# Side-chain replacements in a nanobody against quinol monooxygenase YgiN

The target is the quinol monooxygenase YgiN from Alphaproteobacteria. Its site combines a helical face, running from Gln62 to Glu82, with strand residues that include Leu6, Val8, Glu57 and Val91, and the loop residue Leu89.

Target sequence: MSKARLLVELDVIPDQADAFVAMFLSEFVSRSRTEDGCEQYELWRDPANPAKMTIIEVWRDQAALDVHLSQSWFGDWAPKMEAMQATPLVVRALASVED

Starting nanobody (VHH): EVQLVESGGGLVQPGGSLRLSCAASGFTSGDLWMSWVRQAPGKGLEWVADINTFYGLTYYVDSVKGRFTISRDNAKKSLYLQMNSLRAEDTAVYYCARSKGAAPDNPGSFHRGQGTLVTVSS

Predicted starting complex, target first:
Amino acid sequence: MSKARLLVELDVIPDQADAFVAMFLSEFVSRSRTEDGCEQYELWRDPANPAKMTIIEVWRDQAALDVHLSQSWFGDWAPKMEAMQATPLVVRALASVED
Amino acid sequence: EVQLVESGGGLVQPGGSLRLSCAASGFTSGDLWMSWVRQAPGKGLEWVADINTFYGLTYYVDSVKGRFTISRDNAKKSLYLQMNSLRAEDTAVYYCARSKGAAPDNPGSFHRGQGTLVTVSS
Repeated sequence: MSKARLLVELDVIPDQADAFVAMFLSEFVSRSRTEDGCEQYELWRDPANPAKMTIIEVWRDQAALDVHLSQSWFGDWAPKMEAMQATPLVVRALASVED
Repeated sequence: EVQLVESGGGLVQPGGSLRLSCAASGFTSGDLWMSWVRQAPGKGLEWVADINTFYGLTYYVDSVKGRFTISRDNAKKSLYLQMNSLRAEDTAVYYCARSKGAAPDNPGSFHRGQGTLVTVSS
């Protein structure tokens, strides 16, 4: 099975960008990195526009990603994340050319 | 309370098409997966298609790939299954379901509606 690799792009409401980073590190990054099959889970910001952000995710396989998206804590926090977004998520599922 | 109401079933000839709809109410934004499952006469429940509510990722059982398309309209709280190139083996009661994950190990562990019957017969 090939790895699940995602770029998840979003714009955060500008006045909430620093609060979003703090919440995301505390509630998403810390938990996601403990999950079986999580190989990379990071939040990156555009230095020219700090409210534009990308979540970088790599999971061992599709099944590991599916488990991640099914965690009860994820369901608890995803709506709170959505409330801080200026735009809907844009999800790009990618394959490495070396897979 | 979550309520799911399926519609759009009926009798169709092999090779035909149907579009199933599911009206969902009582969902919170924490409901992570929506699915179509089916039960053929005398058989157990089979996952057909899944969609993740936040990322929009979709999955299909192999027997329907290329023929069926799951989609959703979050504003209308509606789930759809477009079924093309229908075959006799697609005959089943189709259920819209809320699930904790794609293709769960225990099909009885999800909340589902009353179902809509699809009969594919000449």

The structures here are models, so every effect on binding is a prediction rather than a measurement. Numbering is sequential along each chain, with no antibody scheme. Each variant makes a replacement in the nanobody and is compared with the parent sequence, the best design up to that point.

## Gly30Ser

Gly30Ser, in CDR1, leaves predicted affinity essentially unchanged. The glycine only grazes target Gly75 and Pro79, and the serine finds no lasting partner. Binder Ala102 gains contact with target Asp66, to no evident benefit, and the parent sequence keeps glycine.

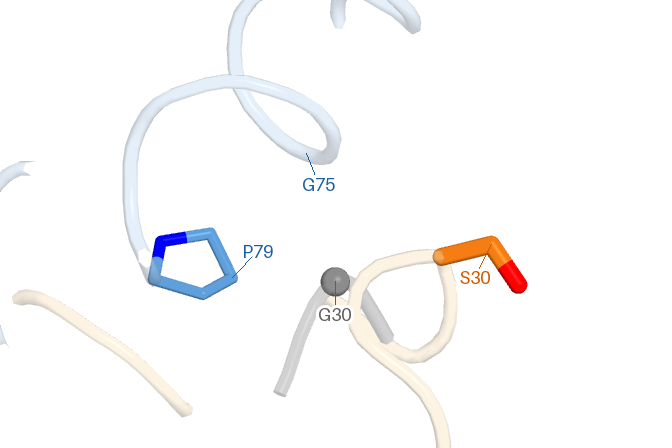
Gly30Ser with target Gly75 and Pro79, showing the old residue in gray, the new one in orange and the target's residues in blue. Here and below, any dashes link polar atoms that lie close in one sampled model; a bond that most other predictions lack is treated as absent in the text.

## Trp33Asn

Trp33Asn, also in CDR1, is predicted to impair binding. The tryptophan lies against target Asp66 and hydrogen-bonds to target Ser70. The variant cannot be placed reliably on the target, so loss of the broad indole surface is only a plausible cause.

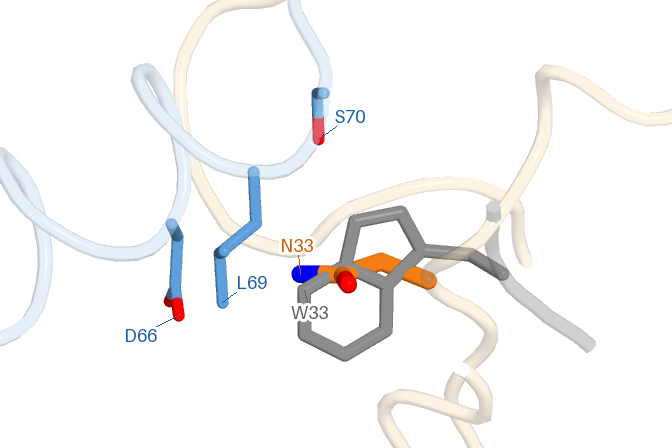
Trp33Asn with target Asp66, Leu69 and Ser70.

## Trp33Ser

With Trp33Ser, predicted affinity decreases sharply. The modeled complex is again uncertain, but serine is probably too short to reproduce the indole's contacts with target Asp66 and Ser70. Tryptophan stays.

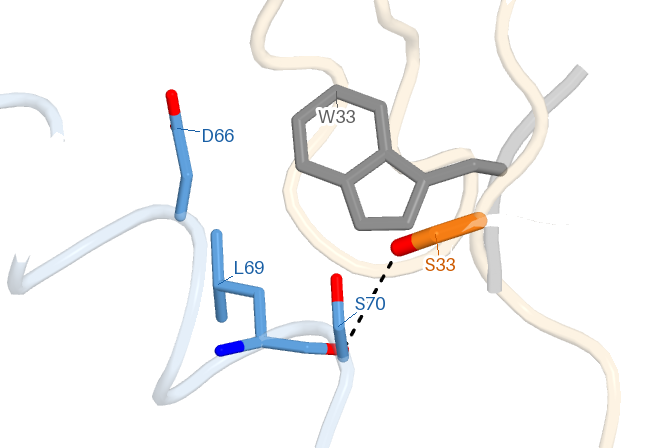
Trp33Ser with target Asp66, Leu69 and Ser70.

## Leu32Trp

Predicted affinity decreases with Leu32Trp. This CDR1 leucine rests against target Ser70 and Gly75, where an indole may be too bulky, although there is no dependable model of the bound variant to confirm that.

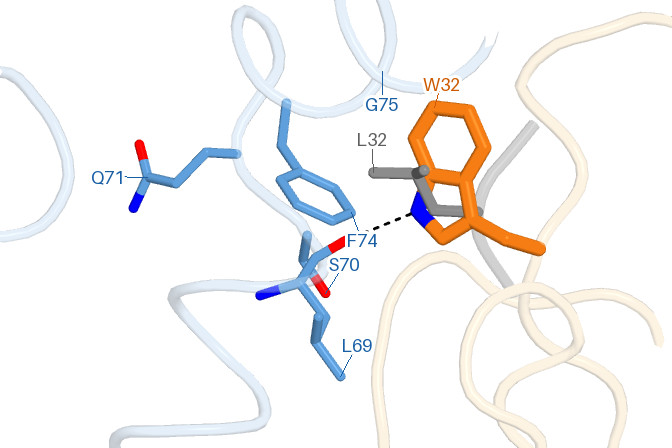
Leu32Trp with target Leu69, Ser70, Gln71, Phe74 and Gly75.

## Leu57Ile

Leu57Ile, in CDR2, makes no appreciable difference to predicted binding. Leucine only skims target Leu65, Leu69 and Val91, while isoleucine settles against Leu65. Such a loose contact seems to tolerate either isomer, and leucine is retained.

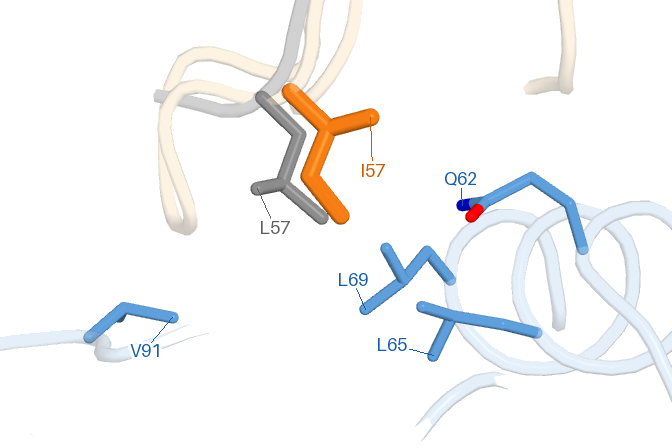
Leu57Ile with target Gln62, Leu65, Leu69 and Val91.

## Pro104Arg

Pro104Arg, in CDR3, is predicted to improve binding greatly. Proline has no consistent contact with the target, whereas the long, positively charged arginine forms a salt bridge with target Asp66. That pairing is the likeliest source of the gain, though other contacts shift too: binder Leu32 trades target Ser70 for Ala78, and binder Phe54 reaches target Glu82. Arg104 enters the parent sequence.

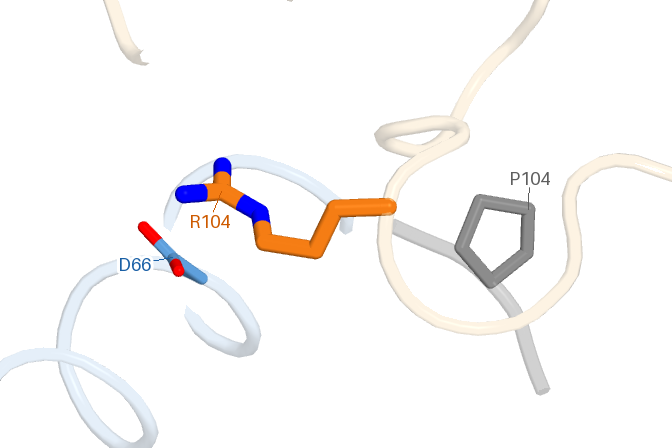
Pro104Arg with target Asp66, the old binder superimposed on the new pose.

## Asn52His

With Asn52His, in CDR2, predicted affinity increases. Asparagine only brushes target Leu69; histidine hydrogen-bonds to that residue's backbone and lies against both Leu69 and target Phe74. The imidazole appears to suit a spot that offers a polar backbone group amid hydrophobic side chains.

Elsewhere, binder Leu32 returns from target Ala78 to Ser70, and the backbone of binder Lys100 hydrogen-bonds to the same serine. Binder Ser29 loses its packing against target Pro79, and binder Asp105 approaches the like charge of target Asp66. His52 is carried forward with Arg104.

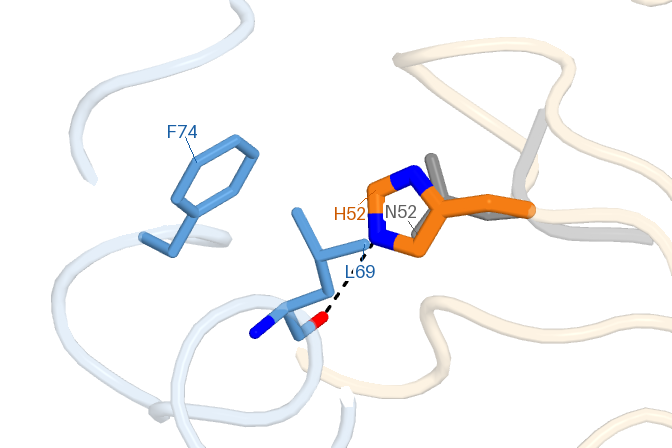
Asn52His with target Leu69 and Phe74.

## Leu32Tyr

Leu32Tyr lowers predicted affinity. Leucine fits against target Ser70, Phe74 and Gly75; tyrosine keeps Phe74 but exchanges the others for Ala78, and binder Asp105 stops packing against target Asp66. Together with the tryptophan result, this suggests that large aromatic rings fit poorly here.

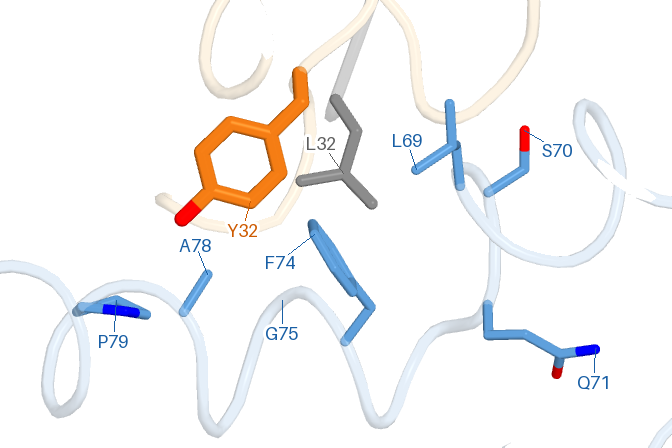
Leu32Tyr with target residues including Ser70, Phe74, Gly75 and Ala78.

## Ser29Met

Predicted binding stays about level with Ser29Met, in CDR1. Serine lightly touches target Gly75 and Asp76, while methionine extends to target Pro79. Binder Lys100 gains a hydrogen bond to target Ser72, but binder Leu32 and His52 lose target Ser70 and Phe74, respectively. Gains and losses may cancel, and serine remains.

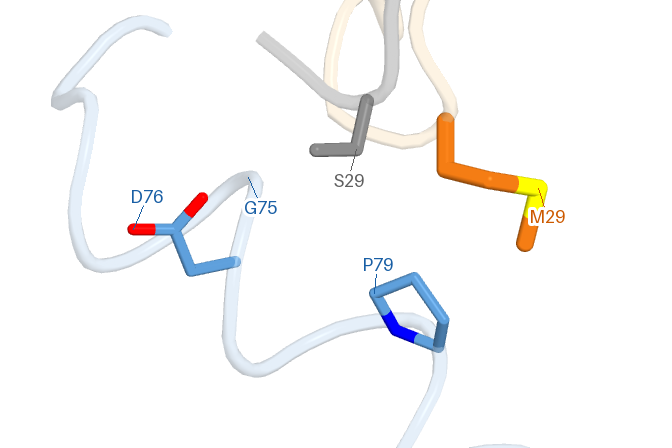
Ser29Met with target Gly75, Asp76 and Pro79.

## Tyr55Leu

The CDR2 replacement Tyr55Leu is predicted to impair binding. Tyrosine sits among target Leu6, Val8, Leu69, Phe74, Leu89 and Val91 and hydrogen-bonds to target Glu57. Leucine retains Leu69, Phe74 and Leu89 but loses the strand contacts, including the hydrogen bond. Hydrophobicity alone apparently cannot substitute for tyrosine's reach and hydroxyl.

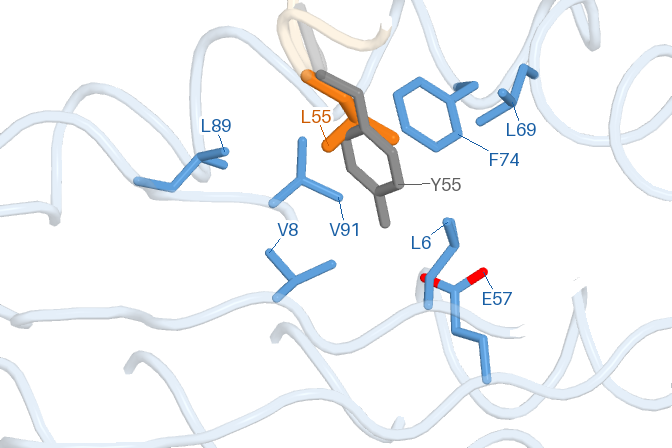
Tyr55Leu with target Leu6, Val8, Glu57, Leu69, Phe74, Leu89 and Val91.

## Trp33Arg

Trp33Arg causes a large decrease in predicted affinity. In the current parent sequence, tryptophan leans on target Leu69 and hydrogen-bonds to target Ser70. Arginine keeps a bond to Ser70 and adds a salt bridge to target Asp66, but gives up Leu69, while binder Asp105 moves away from Asp66. These polar interactions seem unable to make up for the missing indole.

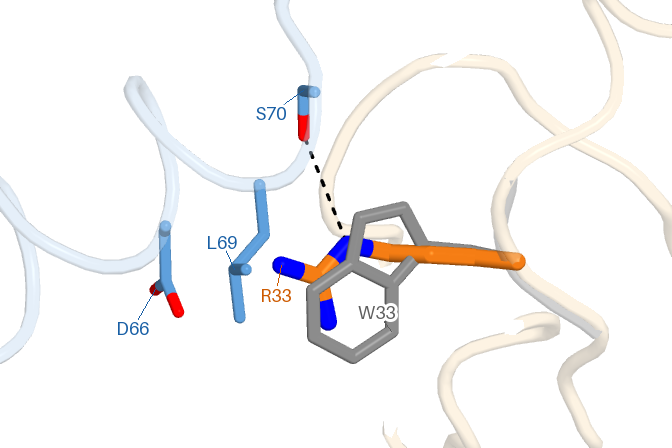
Trp33Arg with target Asp66, Leu69 and Ser70.

## Tyr55Asp

Predicted affinity falls steeply with Tyr55Asp. Of the tyrosine's partners, only target Val91 remains, and binder Asp105 no longer rests on target Asp66. Aspartate probably fares so badly because it leaves a hydrophobic pocket unfilled while bringing negative charge toward target Glu57.

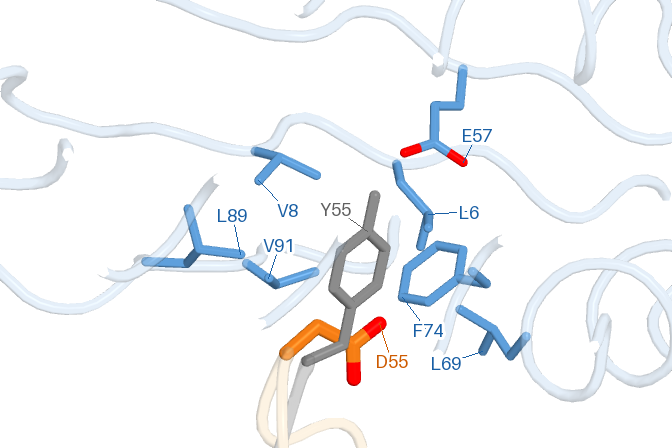
Tyr55Asp with target Leu6, Val8, Glu57, Leu69, Phe74, Leu89 and Val91.

## Leu57Ile revisited

On the current parent sequence, Leu57Ile is predicted to impair binding. Leucine now sits against target Leu6 and Val91, whereas isoleucine makes only glancing contact with these and with target Leu69 and Ala93. Packing between binder Asp105 and target Asp66 is also lost. The same replacement was neutral earlier, which suggests that branching matters once this side chain is more closely seated.

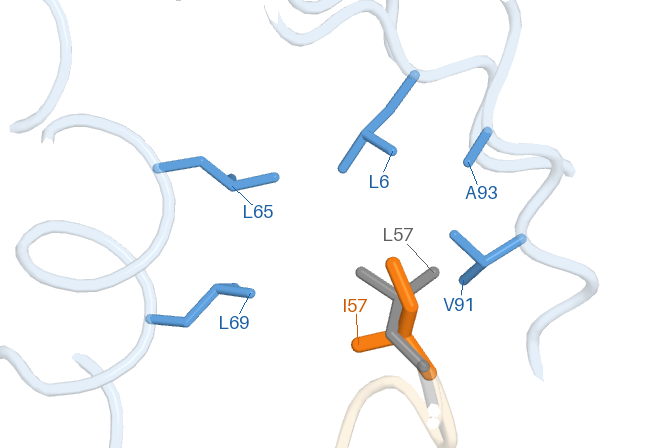
Leu57Ile with target Leu6, Leu65, Leu69, Val91 and Ala93.

## His52Tyr

His52Tyr decreases predicted affinity. Tyrosine still contacts target Leu69 and Phe74 but lacks histidine's hydrogen bond to the Leu69 backbone. Binder Leu32 also comes away from target Ser70, Phe74 and Gly75, so the larger ring may disturb the seating of CDR1.

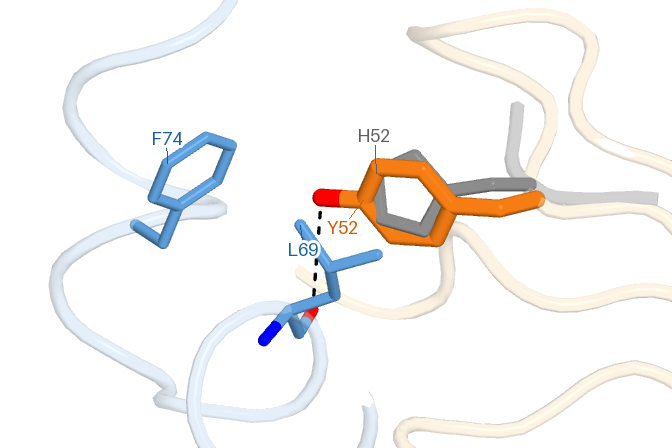
His52Tyr with target Leu69 and Phe74.

## Trp33Leu

Trp33Leu is predicted to impair binding severely. Leucine loses the packing against target Leu69 and scarcely reaches target Ser70, to which its side chain cannot hydrogen-bond. The change spreads: binder His52 turns to target Asp66, giving up its backbone bond to Leu69 and its contact with target Phe74, and binder Leu32 leaves Ser70.

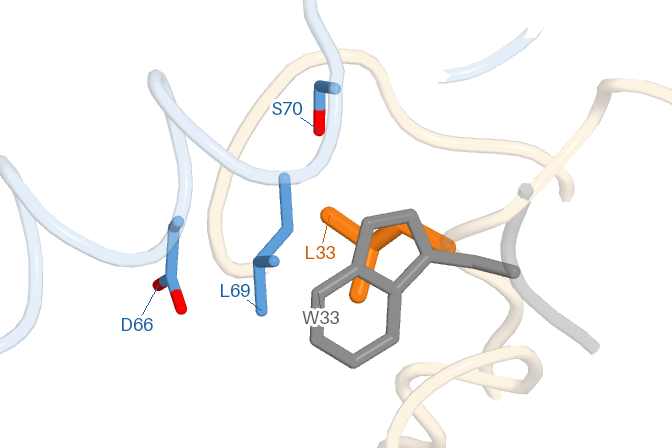
Trp33Leu with target Asp66, Leu69 and Ser70.

## Trp33Ile

With Trp33Ile, predicted affinity decreases markedly. Of the tryptophan's contacts, only a faint touch on target Ser70 survives. Binder His52 and Asp105 also lose their packing against target Phe74 and Asp66, respectively. The position seems to need a broad ring and a hydrogen-bond donor together, which none of the replacements provides.

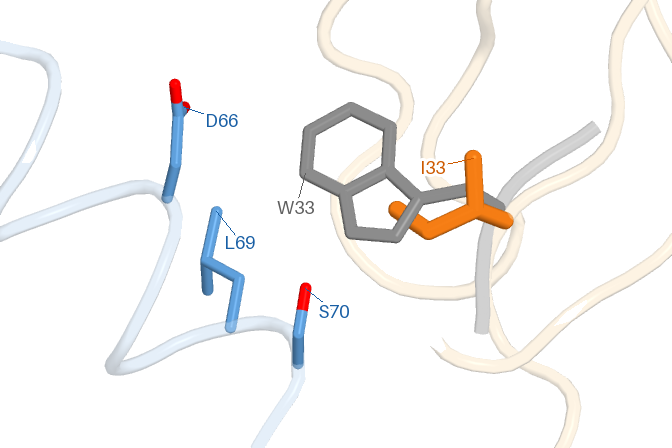
Trp33Ile with target Asp66, Leu69 and Ser70.

## Phe54Trp

Phe54Trp, in CDR2, reduces predicted affinity. Phenylalanine lies against target Phe74 and Ala78. Tryptophan keeps both, adds target Phe28, Met81, Glu82 and Leu89, and hydrogen-bonds to target Gln85, so its own contacts do not explain the result. The cost may fall on its neighbors, since binder Leu32, His52 and Leu57 lose target Ser70, Phe74 and Leu6, respectively.

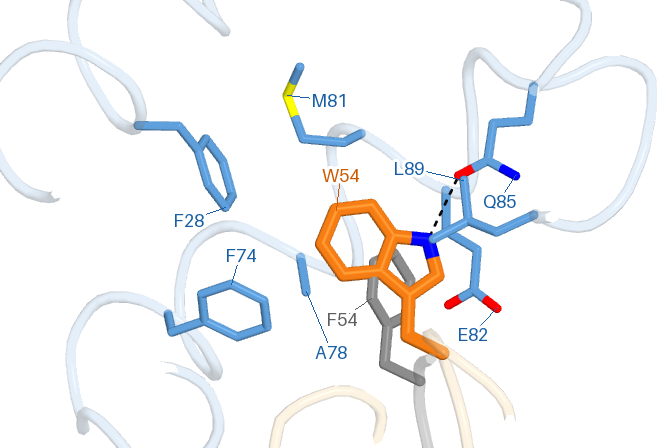
Phe54Trp with target Phe28, Phe74, Ala78, Met81, Glu82, Gln85 and Leu89.

## Leu57Trp

Leu57Trp is predicted to impair binding greatly. The space leucine occupies against target Leu6 and Val91 may be too small for an indole, but the variant's placement is too uncertain to tell.

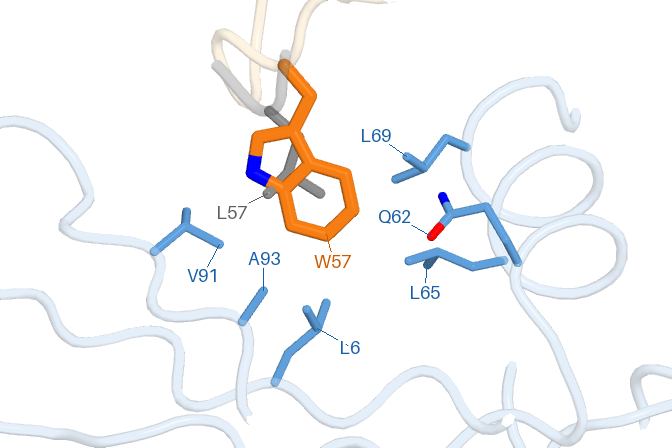
Leu57Trp with target Leu6, Gln62, Leu65, Leu69, Val91 and Ala93.

## The resulting design and what the target wants

The best design is Asn52His/Pro104Arg, with a confidently modeled interface and much higher predicted affinity than the starting nanobody.

Final sequence: EVQLVESGGGLVQPGGSLRLSCAASGFTSGDLWMSWVRQAPGKGLEWVADIHTFYGLTYYVDSVKGRFTISRDNAKKSLYLQMNSLRAEDTAVYYCARSKGAARDNPGSFHRGQGTLVTVSS

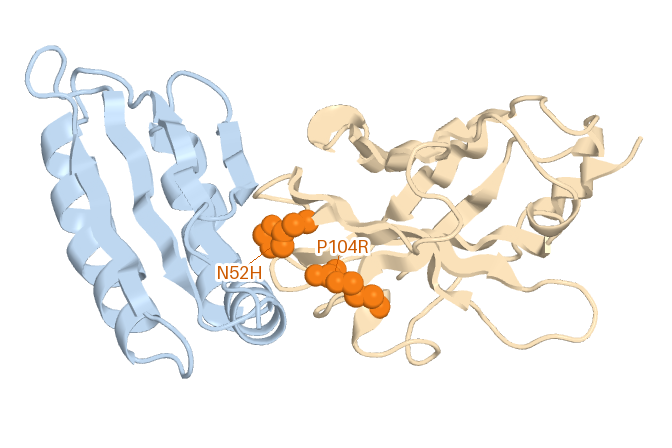
The final complex, with the target pale blue, the binder pale orange and the Asn52His/Pro104Arg side chains as orange spheres.

The predictions favor a binder whose rings combine packing with hydrogen bonding. Binder Trp33 covers target Leu69 and bonds to Ser70, binder Tyr55 fills the hydrophobic pocket and bonds to target Glu57, and binder His52 engages the target's Leu69 backbone. They also favor arginine at binder position 104, opposite target Asp66. Binder Tyr59 hydrogen-bonds to target Gln62, though no variant tests its importance.

Around this core, the models prefer leucine at binder positions 32 and 57 and phenylalanine at 54, while positions 29 and 30 appear indifferent to the replacements tried. They argue against replacing Trp33, shortening Tyr55 or making it acidic, putting isoleucine at 57 in the final interface, and adding aromatic bulk at 32, 52, 54 or 57, even where the larger side chain makes more contacts of its own.